The target is the terminase large subunit from Lactobacillaceae, possibly a single domain of it.

Target sequence: DWGISEGLVFDGLFEQRDFSMEEIAKLPKSIGLDFGFKHDPTAGEFMAIDQTNRVVYVYDEFYQQGMLTQAIAQALAQHKAYGLPITADSAEQRLTTELASVYGVPNLRTAGKGKDSVIQGVQYMQSYHYVIHPRVKGLLSEMNTYVYDKDKLGNWLNKPKDENNHAIDALRYAMEQYMFMIDNHYGKYQERTQMLKNLGL

Starting nanobody, numbered sequentially along the chain: DVQLQASGGGSVQAGGSLRLSCVASQNITSSNTLGWYRQVPGSQRERVALIYGGRTKYAGSVEGRFTISRDNAKNSIYLQMNNLKPEDSAVYYCRANLRGLYWGQGTQVTVSS

In silico complex, binder last:
Amino acid sequence: DWGISEGLVFDGLFEQRDFSMEEIAKLPKSIGLDFGFKHDPTAGEFMAIDQTNRVVYVYDEFYQQGMLTQAIAQALAQHKAYGLPITADSAEQRLTTELASVYGVPNLRTAGKGKDSVIQGVQYMQSYHYVIHPRVKGLLSEMNTYVYDKDKLGNWLNKPKDENNHAIDALRYAMEQYMFMIDNHYGKYQERTQMLKNLGL
Amino acid sequence: DVQLQASGGGSVQAGGSLRLSCVASQNITSSNTLGWYRQVPGSQRERVALIYGGRTKYAGSVEGRFTISRDNAKNSIYLQMNNLKPEDSAVYYCRANLRGLYWGQGTQVTVSS
């Protein structure tokens, strides 16, 4: 029910709406990759970002359990990921090395590490509106179920609960490079570099 | 430090009107998603209205009766509430996604039969 708010982290910040690739053709695009296997899906989230209007268009996705690295590389190629930056979970360096070295996935990097990276990343994500293409089903499901954690007394914390977050983490990785920019202008490297140092990247 | 200050609540007879206001301490633009939510004690907070750019969305229970709007020059978000019903009684909260997601302190609306 649209009217009920249930502690959702992205409550009121997303919509499902069809759009053409031509509508987003001039926007920078980025891919986020969160690894899973038997019990957790591997999520690939394909997004275009409009930093000026603070809109993220999520235009494509793969979201599937049991993906070995060959299948992940194949999905990236099928979804035309090559030529775009791909940011993956930093905890799985063996998997990212295999994707790059064995399967030739270009432009692959790992997400930054940090004490509060999830909280800070989610806060950054909350400054955007999300337009989710109808074919992107995993992220839509997660955004409808991704809630804040609670303390022992039942009060909501300003910390997301660590579940229903595979596509959301992938999207957070895709957005990470933009988090440290002050504006869309190319010349803000120094400010971005200092923010990355502060986050241990 | 982002602050949202809500006002305009009060008591009104069924069928009456109220206009809620919410002033932000930072500039708002059409790129921000702005909204009004409401909560009755003991219940979860519910979405009432959202505005983003030129698009608006309303809860089914208020559609046709409530209108969300903004005045960016005054850093203000409004909710015009017409044909009020007793079930509209609640604390109303504004919300804005500025540098993160921020809430106003709430303003009470009470509609008597």

Nothing here is measured in a lab: every structure and every outcome is a computed prediction.

## Mutant 1

With Tyr52→Ser and Arg95→Asn, predicted affinity decreases sharply. In the starting design, CDR2 Tyr52 packs against target His129, while CDR3 Arg95 forms a salt bridge and a backbone hydrogen bond with target Asp11. The mutant has no reliable pose. Losing the ring, the charge or both could be responsible, and the starting sequence remains the working design.

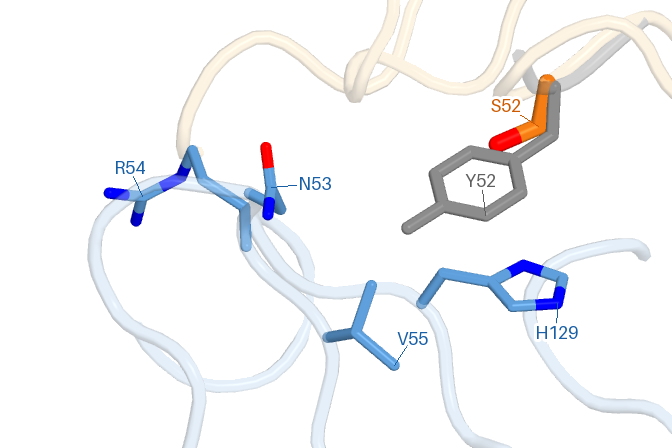
Tyr52→Ser laid onto the earlier pose, with the old side chain gray, the new one orange, and target Asn53, Arg54, Val55 and His129 blue. In every panel, a dashed line is a polar contact in that particular model; the discussion ignores those that don't recur across predictions.

## Mutant 2

Lys57→Arg leaves predicted binding essentially unchanged. Both side chains pack on target Trp2, whose flat ring can suit either long, positively charged residue. Binder Ser31 gains a hydrogen bond to the backbone of target Asn53, and binder Tyr37 stops packing on target Asp11. Lys57 stays.

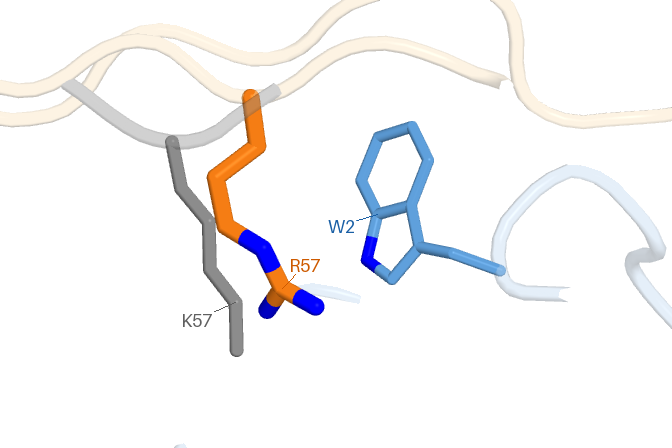
Lys57→Arg beside target Trp2.

## Mutant 3

Ala59→Tyr and Asn97→Leu greatly reduce predicted binding. Ala59 in CDR2 rests on target Trp2, and Asn97 in CDR3 lies against target Leu13 and Ser127. No dependable pose emerges for the mutant. Extra bulk at 59 or lost polarity at 97 might disturb the fit, and neither edit is kept.

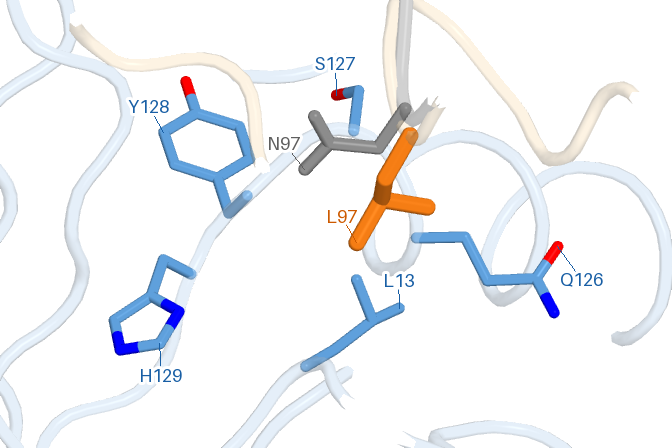
Asn97→Leu laid onto the earlier pose, near target Leu13 and Gln126 to His129.

## Mutant 4

Leu101→Asn alone brings a large decrease in predicted affinity. This CDR3 leucine packs on target Leu13 and Gln126, and the mutant cannot be placed with confidence. Asparagine is similar in size but polar, which suggests that this spot needs a hydrophobic surface. The edit is dropped.

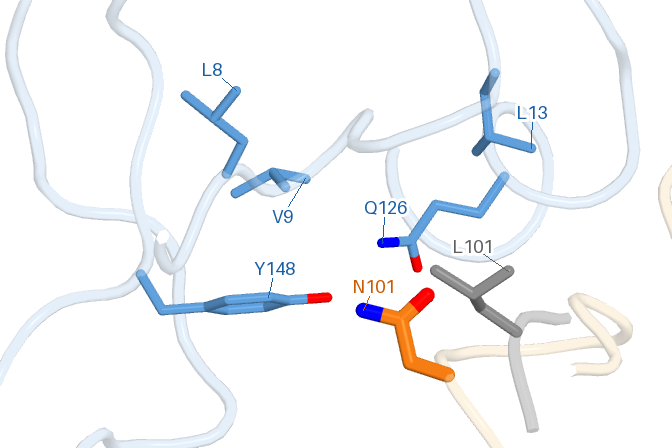
Leu101→Asn with target Leu8, Val9, Leu13, Gln126 and Tyr148.

## Mutant 5

Arg99→Asp together with Leu101→Asn also leaves predicted binding far below the working design. Asn101 holds no lasting contact where leucine met target Leu13 and Gln126, although binder Arg95 now packs on that Leu13. In CDR3, Arg99 only grazes target Gln123 and Ser127, and Asp99 grazes just the serine. Asn101 is damaging enough alone to account for the result, and both edits are discarded.

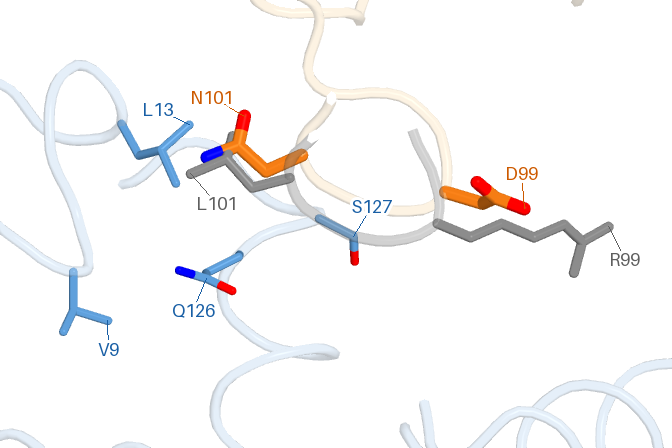
Arg99→Asp and Leu101→Asn with target Val9, Leu13, Gln126 and Ser127.

## Mutant 6

Predicted affinity increases with Leu50→Ser, Ala59→Glu and Arg99→Thr. In CDR2, Ser50 gives up the leucine's packing on target Trp2 and Gly12, while Glu59 keeps the contact with Trp2. Thr99 sits as loosely by target Gln123 and Ser127 as arginine did.

Elsewhere, binder Ser31 gains packing on target Arg54. Framework Arg47 now packs on target Gly12, perhaps using room the leucine vacates, and both it and binder Tyr37 lose their packing on target Asp11. No single edit can be credited, and all three enter the working design.

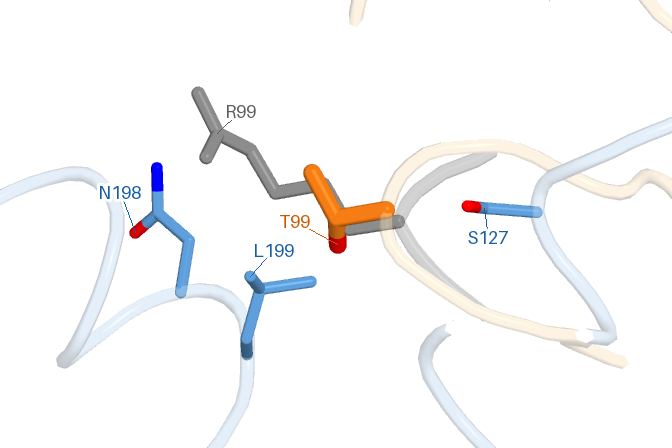
Arg99→Thr near target Ser127, Asn198 and Leu199.

## Mutant 7

Lys57→Arg and Thr99→Ser make no appreciable difference to predicted binding. Arg57 leaves target Trp2 and merely brushes target Phe14, while Ser99 keeps a faint contact with target Ser127. Both swaps are chemically conservative, which may explain the tolerance. Neither is adopted.

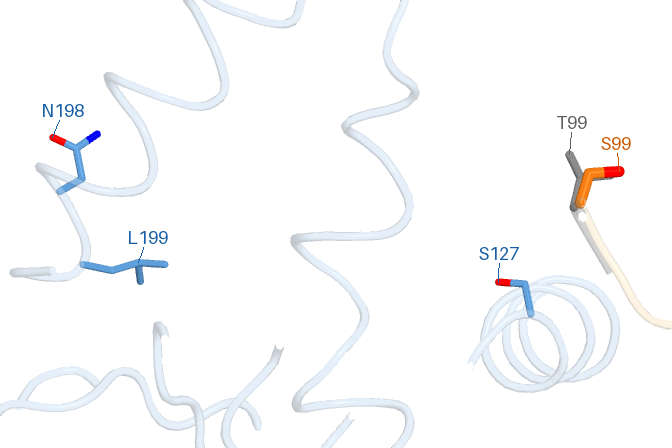
Thr99→Ser near target Ser127, Asn198 and Leu199.

## Mutant 8

For Ser31→Ala and Thr99→Lys, predicted affinity decreases steeply. Ser31 in CDR1 packs on target Asn53 and Arg54, but alanine makes no stable contact. Lys99 moves away from target Gln123 and Ser127 to skim target Asn158.

The whole pose shifts. Binder Arg45 and Arg95 gain salt bridges to target Glu6 and Asp11, respectively, while binder Gln44 stops packing on Glu6. Binder Tyr52 and Asn97 lose their hydrogen bonds to the backbones of target Asn53 and Gln126. The new charge pairs apparently do not make up for these losses, and the mutant is set aside.

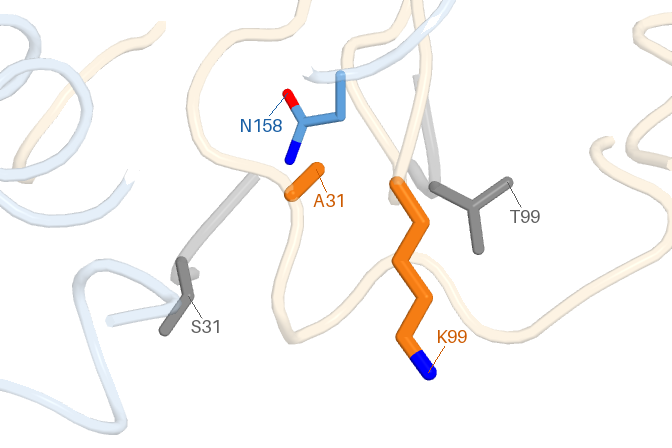
Ser31→Ala and Thr99→Lys with target Asn158, the old binder laid onto the new pose.

## Mutant 9

Tyr52→Trp and Leu98→Pro strongly reduce predicted binding. Tyr52 packs on target His129 and hydrogen-bonds to the backbone of target Asn53, while the backbone of CDR3 Leu98 bonds to target Arg54. The mutant's pose is too uncertain to read. Tryptophan is bulkier and lacks the hydroxyl, and proline restricts the loop, so either could be at fault. Neither is kept.

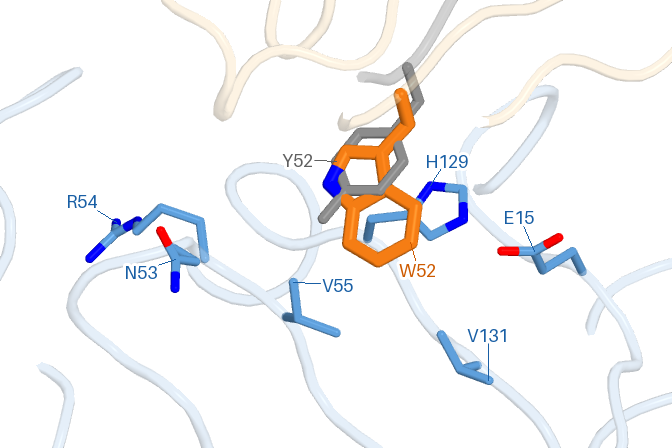
Tyr52→Trp with target Glu15, Asn53, Arg54, Val55, His129 and Val131.

## Mutant 10

With Tyr58→Met, Leu98→Met and Thr99→Ala, predicted affinity falls a long way. Met58 loses the CDR2 tyrosine's slight contact with target Trp2, Met98 loses the backbone hydrogen bond to target Arg54, and Ala99 only brushes target Ser127. Binder Glu59 also comes off Trp2, while binder Arg55 gains packing on target Arg17. Methionine has the same backbone groups as leucine, so the lost bond hints at a change in loop position. The working design stands.

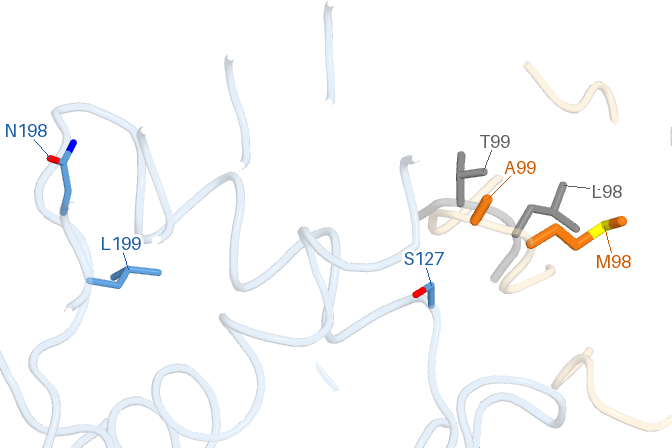
Thr99→Ala and Leu98→Met with target Ser127, Asn198 and Leu199.

## Mutant 11

Predicted binding is heavily reduced by Arg95→Asn and Thr99→Ala. The shorter Asn95 no longer reaches the backbone of target Asp11, and Ala99 lightly touches target Ser127 and Met195. As the pose shifts, binder Ser31 leaves target Arg54, and binder Tyr52 and Asn97 lose their bonds to the target backbone. Both edits have appeared in other weakened mutants, so their effects cannot be separated. Both are dropped.

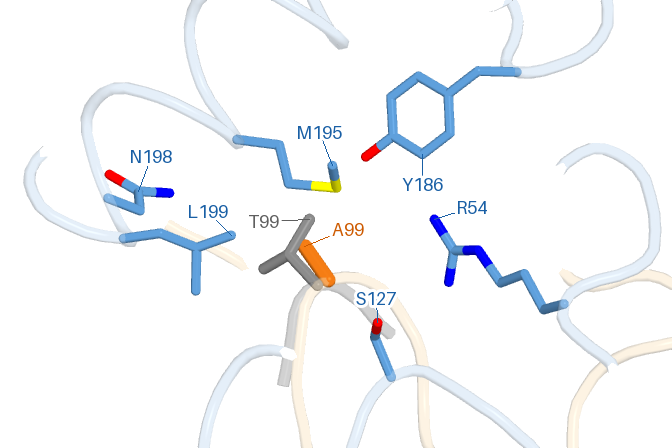
Thr99→Ala with target Arg54, Ser127, Tyr186, Met195, Asn198 and Leu199.

## Mutant 12

Reverting Glu59→Ala leaves predicted affinity about the same. Position 59 loses its packing on target Trp2, as do binder Arg47 and Lys57, while framework Arg45 gains packing and a backbone hydrogen bond at target Gly3. These changes may offset each other, and the glutamate seems unlikely to be the main source of the gain in mutant 6. Glu59 is retained.

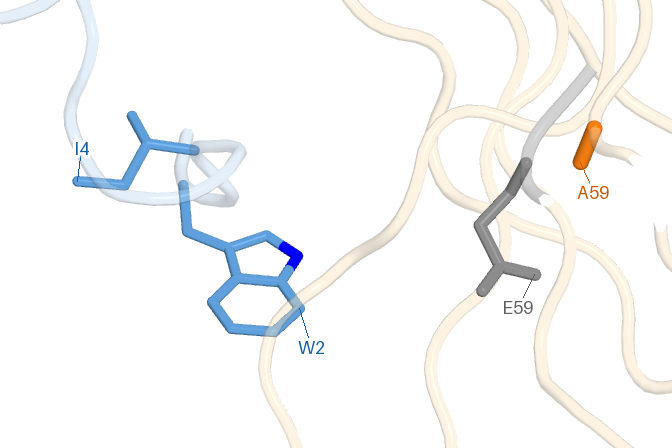
Glu59→Ala near target Trp2 and Ile4.

## Mutant 13

Arg55→Asn and Leu101→Tyr improve predicted binding. Arg55 in CDR2 forms a salt bridge with target Glu15 but also sits near the like charge of target Arg17. Asparagine gives up both the attraction and the repulsion.

Tyr101 keeps the leucine's packing on target Leu13 and Gln126 and adds packing and a backbone hydrogen bond at target Asp11. Binder Arg95 loses its own bond to that backbone. A ring tipped with a hydroxyl plausibly suits this partly hydrophobic, partly polar patch, though either edit may contribute. Both are carried forward.

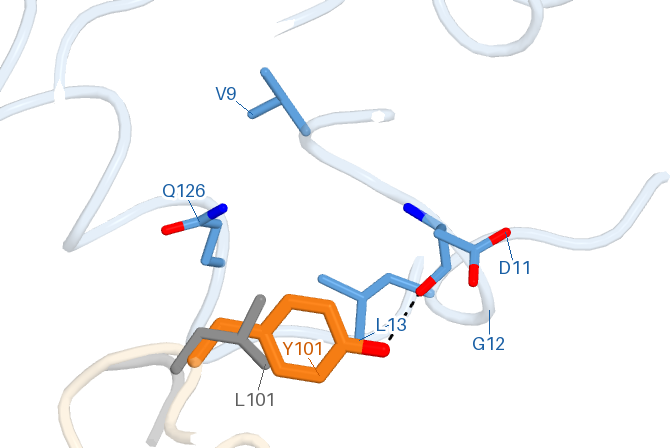
Leu101→Tyr with target Val9, Asp11, Gly12, Leu13 and Gln126.

## Mutant 14

Tyr52→Phe and Gly100→Asp cause a large decrease in predicted affinity. Tyr52 packs on target His129, and CDR3 Gly100 lies lightly against target Gln123, Gln126 and Ser127. The mutant yields no trustworthy pose. Aspartate may crowd or strain the loop where glycine fits, and the missing hydroxyl at 52 may also matter. The edits are not kept.

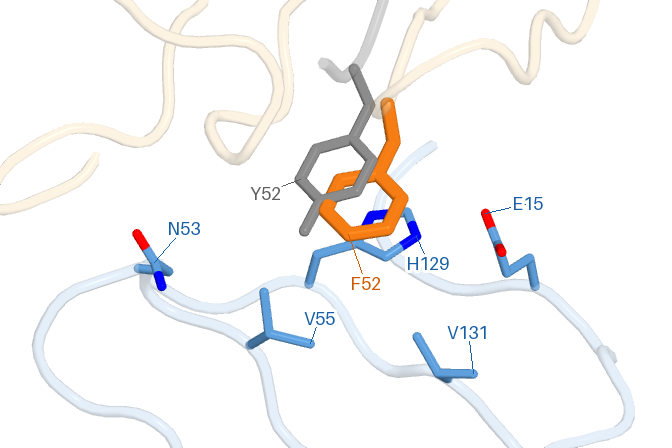
Tyr52→Phe with target Glu15, Asn53, Val55, His129 and Val131.

## Mutant 15

With Tyr52→Phe, Thr99→Arg and Tyr101→Leu, predicted binding is much reduced. Phe52 still packs on target His129 and adds target Val55, while Arg99 just grazes target Gln123, Ser127 and Tyr186. Leu101 holds target Leu13 and Gln126 but loses the tyrosine's packing and hydrogen bond at target Asp11, even as binder Arg95 regains its bond there. This fits a useful role for Tyr101 without isolating it. The working design is unchanged.

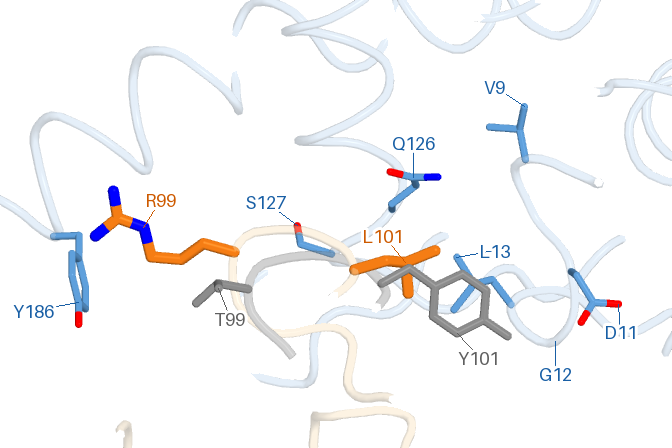
Tyr101→Leu and Thr99→Arg with target Val9, Asp11, Gly12, Leu13, Gln126, Ser127 and Tyr186.

## Mutant 16

Predicted affinity drops sharply with Tyr58→Val and Asn97→Phe. Tyr58 makes only a glancing contact with target Trp2, whereas Asn97 packs on target Leu13 and Ser127 and hydrogen-bonds to the backbone of target Gln126. No credible pose is found. Phenylalanine's side chain cannot make that bond and may be too large, although valine at 58 could also upset CDR2. Both edits are discarded.

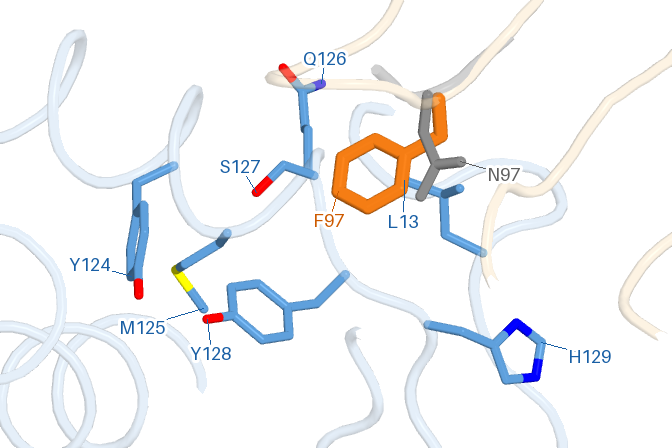
Asn97→Phe laid onto the earlier pose, near target Leu13 and Tyr124 to His129.

## Mutant 17

Asn97→Ser on its own increases predicted affinity. Serine keeps the hydrogen bond to the backbone of target Gln126 while giving up packing on target Leu13 and Ser127. Binder Ser31 moves its hydrogen bond from the backbone of target Asn53 to that of Thr52. A smaller polar side chain may make the bond with less crowding, which also fits the poor results of the mutants carrying leucine or phenylalanine here. Ser97 joins the working design.

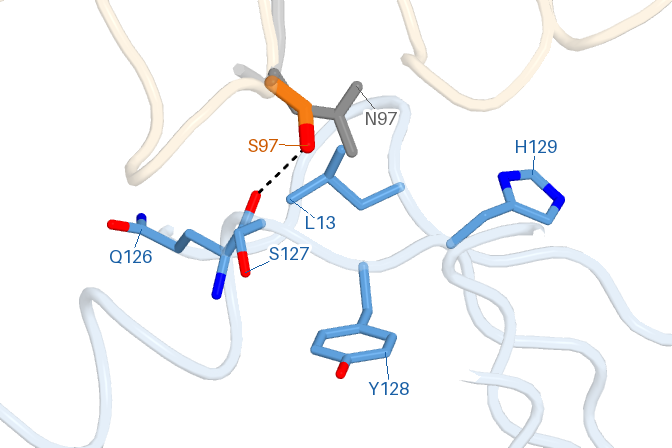
Asn97→Ser with target Leu13 and Gln126 to His129.

## Mutant 18

Tyr52→Ser and Tyr58→Met reduce predicted binding severely. Tyr52 provides packing on target His129 and a hydrogen bond to the backbone of target Asn53, while Tyr58 only skims target Trp2. The mutant has no well-defined pose. Serine is probably too short to replace the tyrosine at 52, but Met58 may share the blame. Neither edit is adopted.

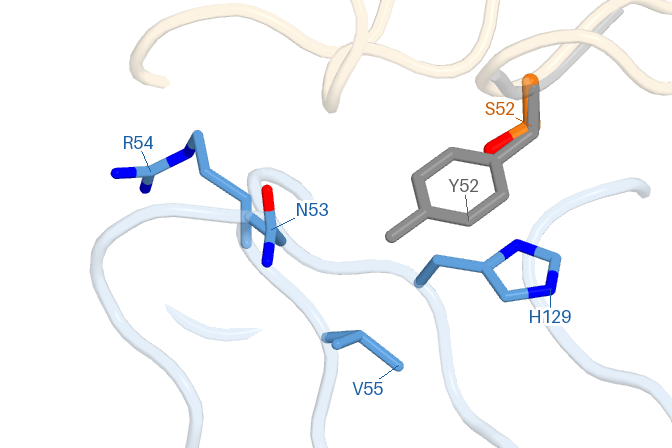
Tyr52→Ser laid onto the earlier pose, near target Asn53, Arg54, Val55 and His129.

## The final design

The best design is mutant 17, which carries Leu50→Ser, Arg55→Asn, Ala59→Glu, Asn97→Ser, Arg99→Thr and Leu101→Tyr. Its predicted binding is greatly improved over the start, and its interface is modelled with confidence.

Final sequence: DVQLQASGGGSVQAGGSLRLSCVASQNITSSNTLGWYRQVPGSQRERVASIYGGNTKYEGSVEGRFTISRDNAKNSIYLQMNNLKPEDSAVYYCRASLTGYYWGQGTQVTVSS

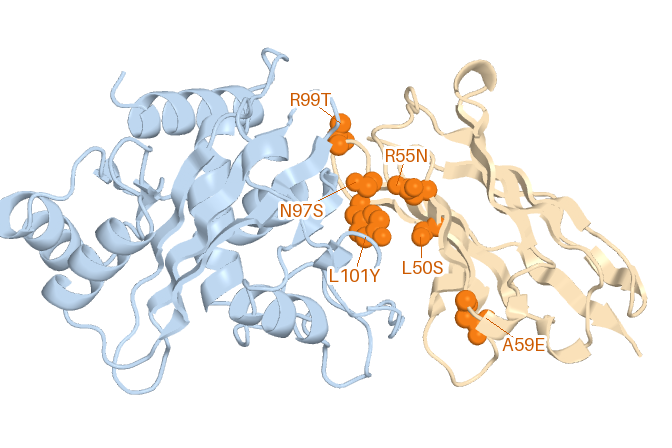
The final complex, with the target pale blue, the binder pale orange and the side chains that differ from the start as orange spheres.

## What this target wants

In CDR3, the predictions favor a hydrophobic or aromatic side chain at 101 against target Leu13 and Gln126, with tyrosine also reaching target Asp11. At 97 they favor a small polar residue that bonds to the backbone of target Gln126.

They also favor keeping binder Tyr52 against target His129 and Asn53, and binder Ser31 beside target Thr52 to Arg54. Every mutant altering binder positions 31, 52, 58, 95, 98 or 100 has much lower predicted affinity, though always with other edits present.

Several unedited binder residues support the modelled interface. Thr33 meets target Leu13 and His129, and Tyr102 bonds to target Gln123. In the framework, Tyr37 and Arg47 give target Asp11 hydrogen bonds and a positive partner, while Gln44, Arg45 and Trp103 surround target Glu6. Target Trp2 is covered by the long side chains of binder Arg47, Lys57 and Glu59, with some latitude: arginine at 57 and alanine at 59 are tolerated.

The predictions argue against asparagine at 101 and, less certainly, against bulky hydrophobic residues at 97 or aspartate at 100. Nor do they reward salt bridges or packing for their own sake, since the favored design does without the Arg55 salt bridge and the packing of Leu50 and Asn97.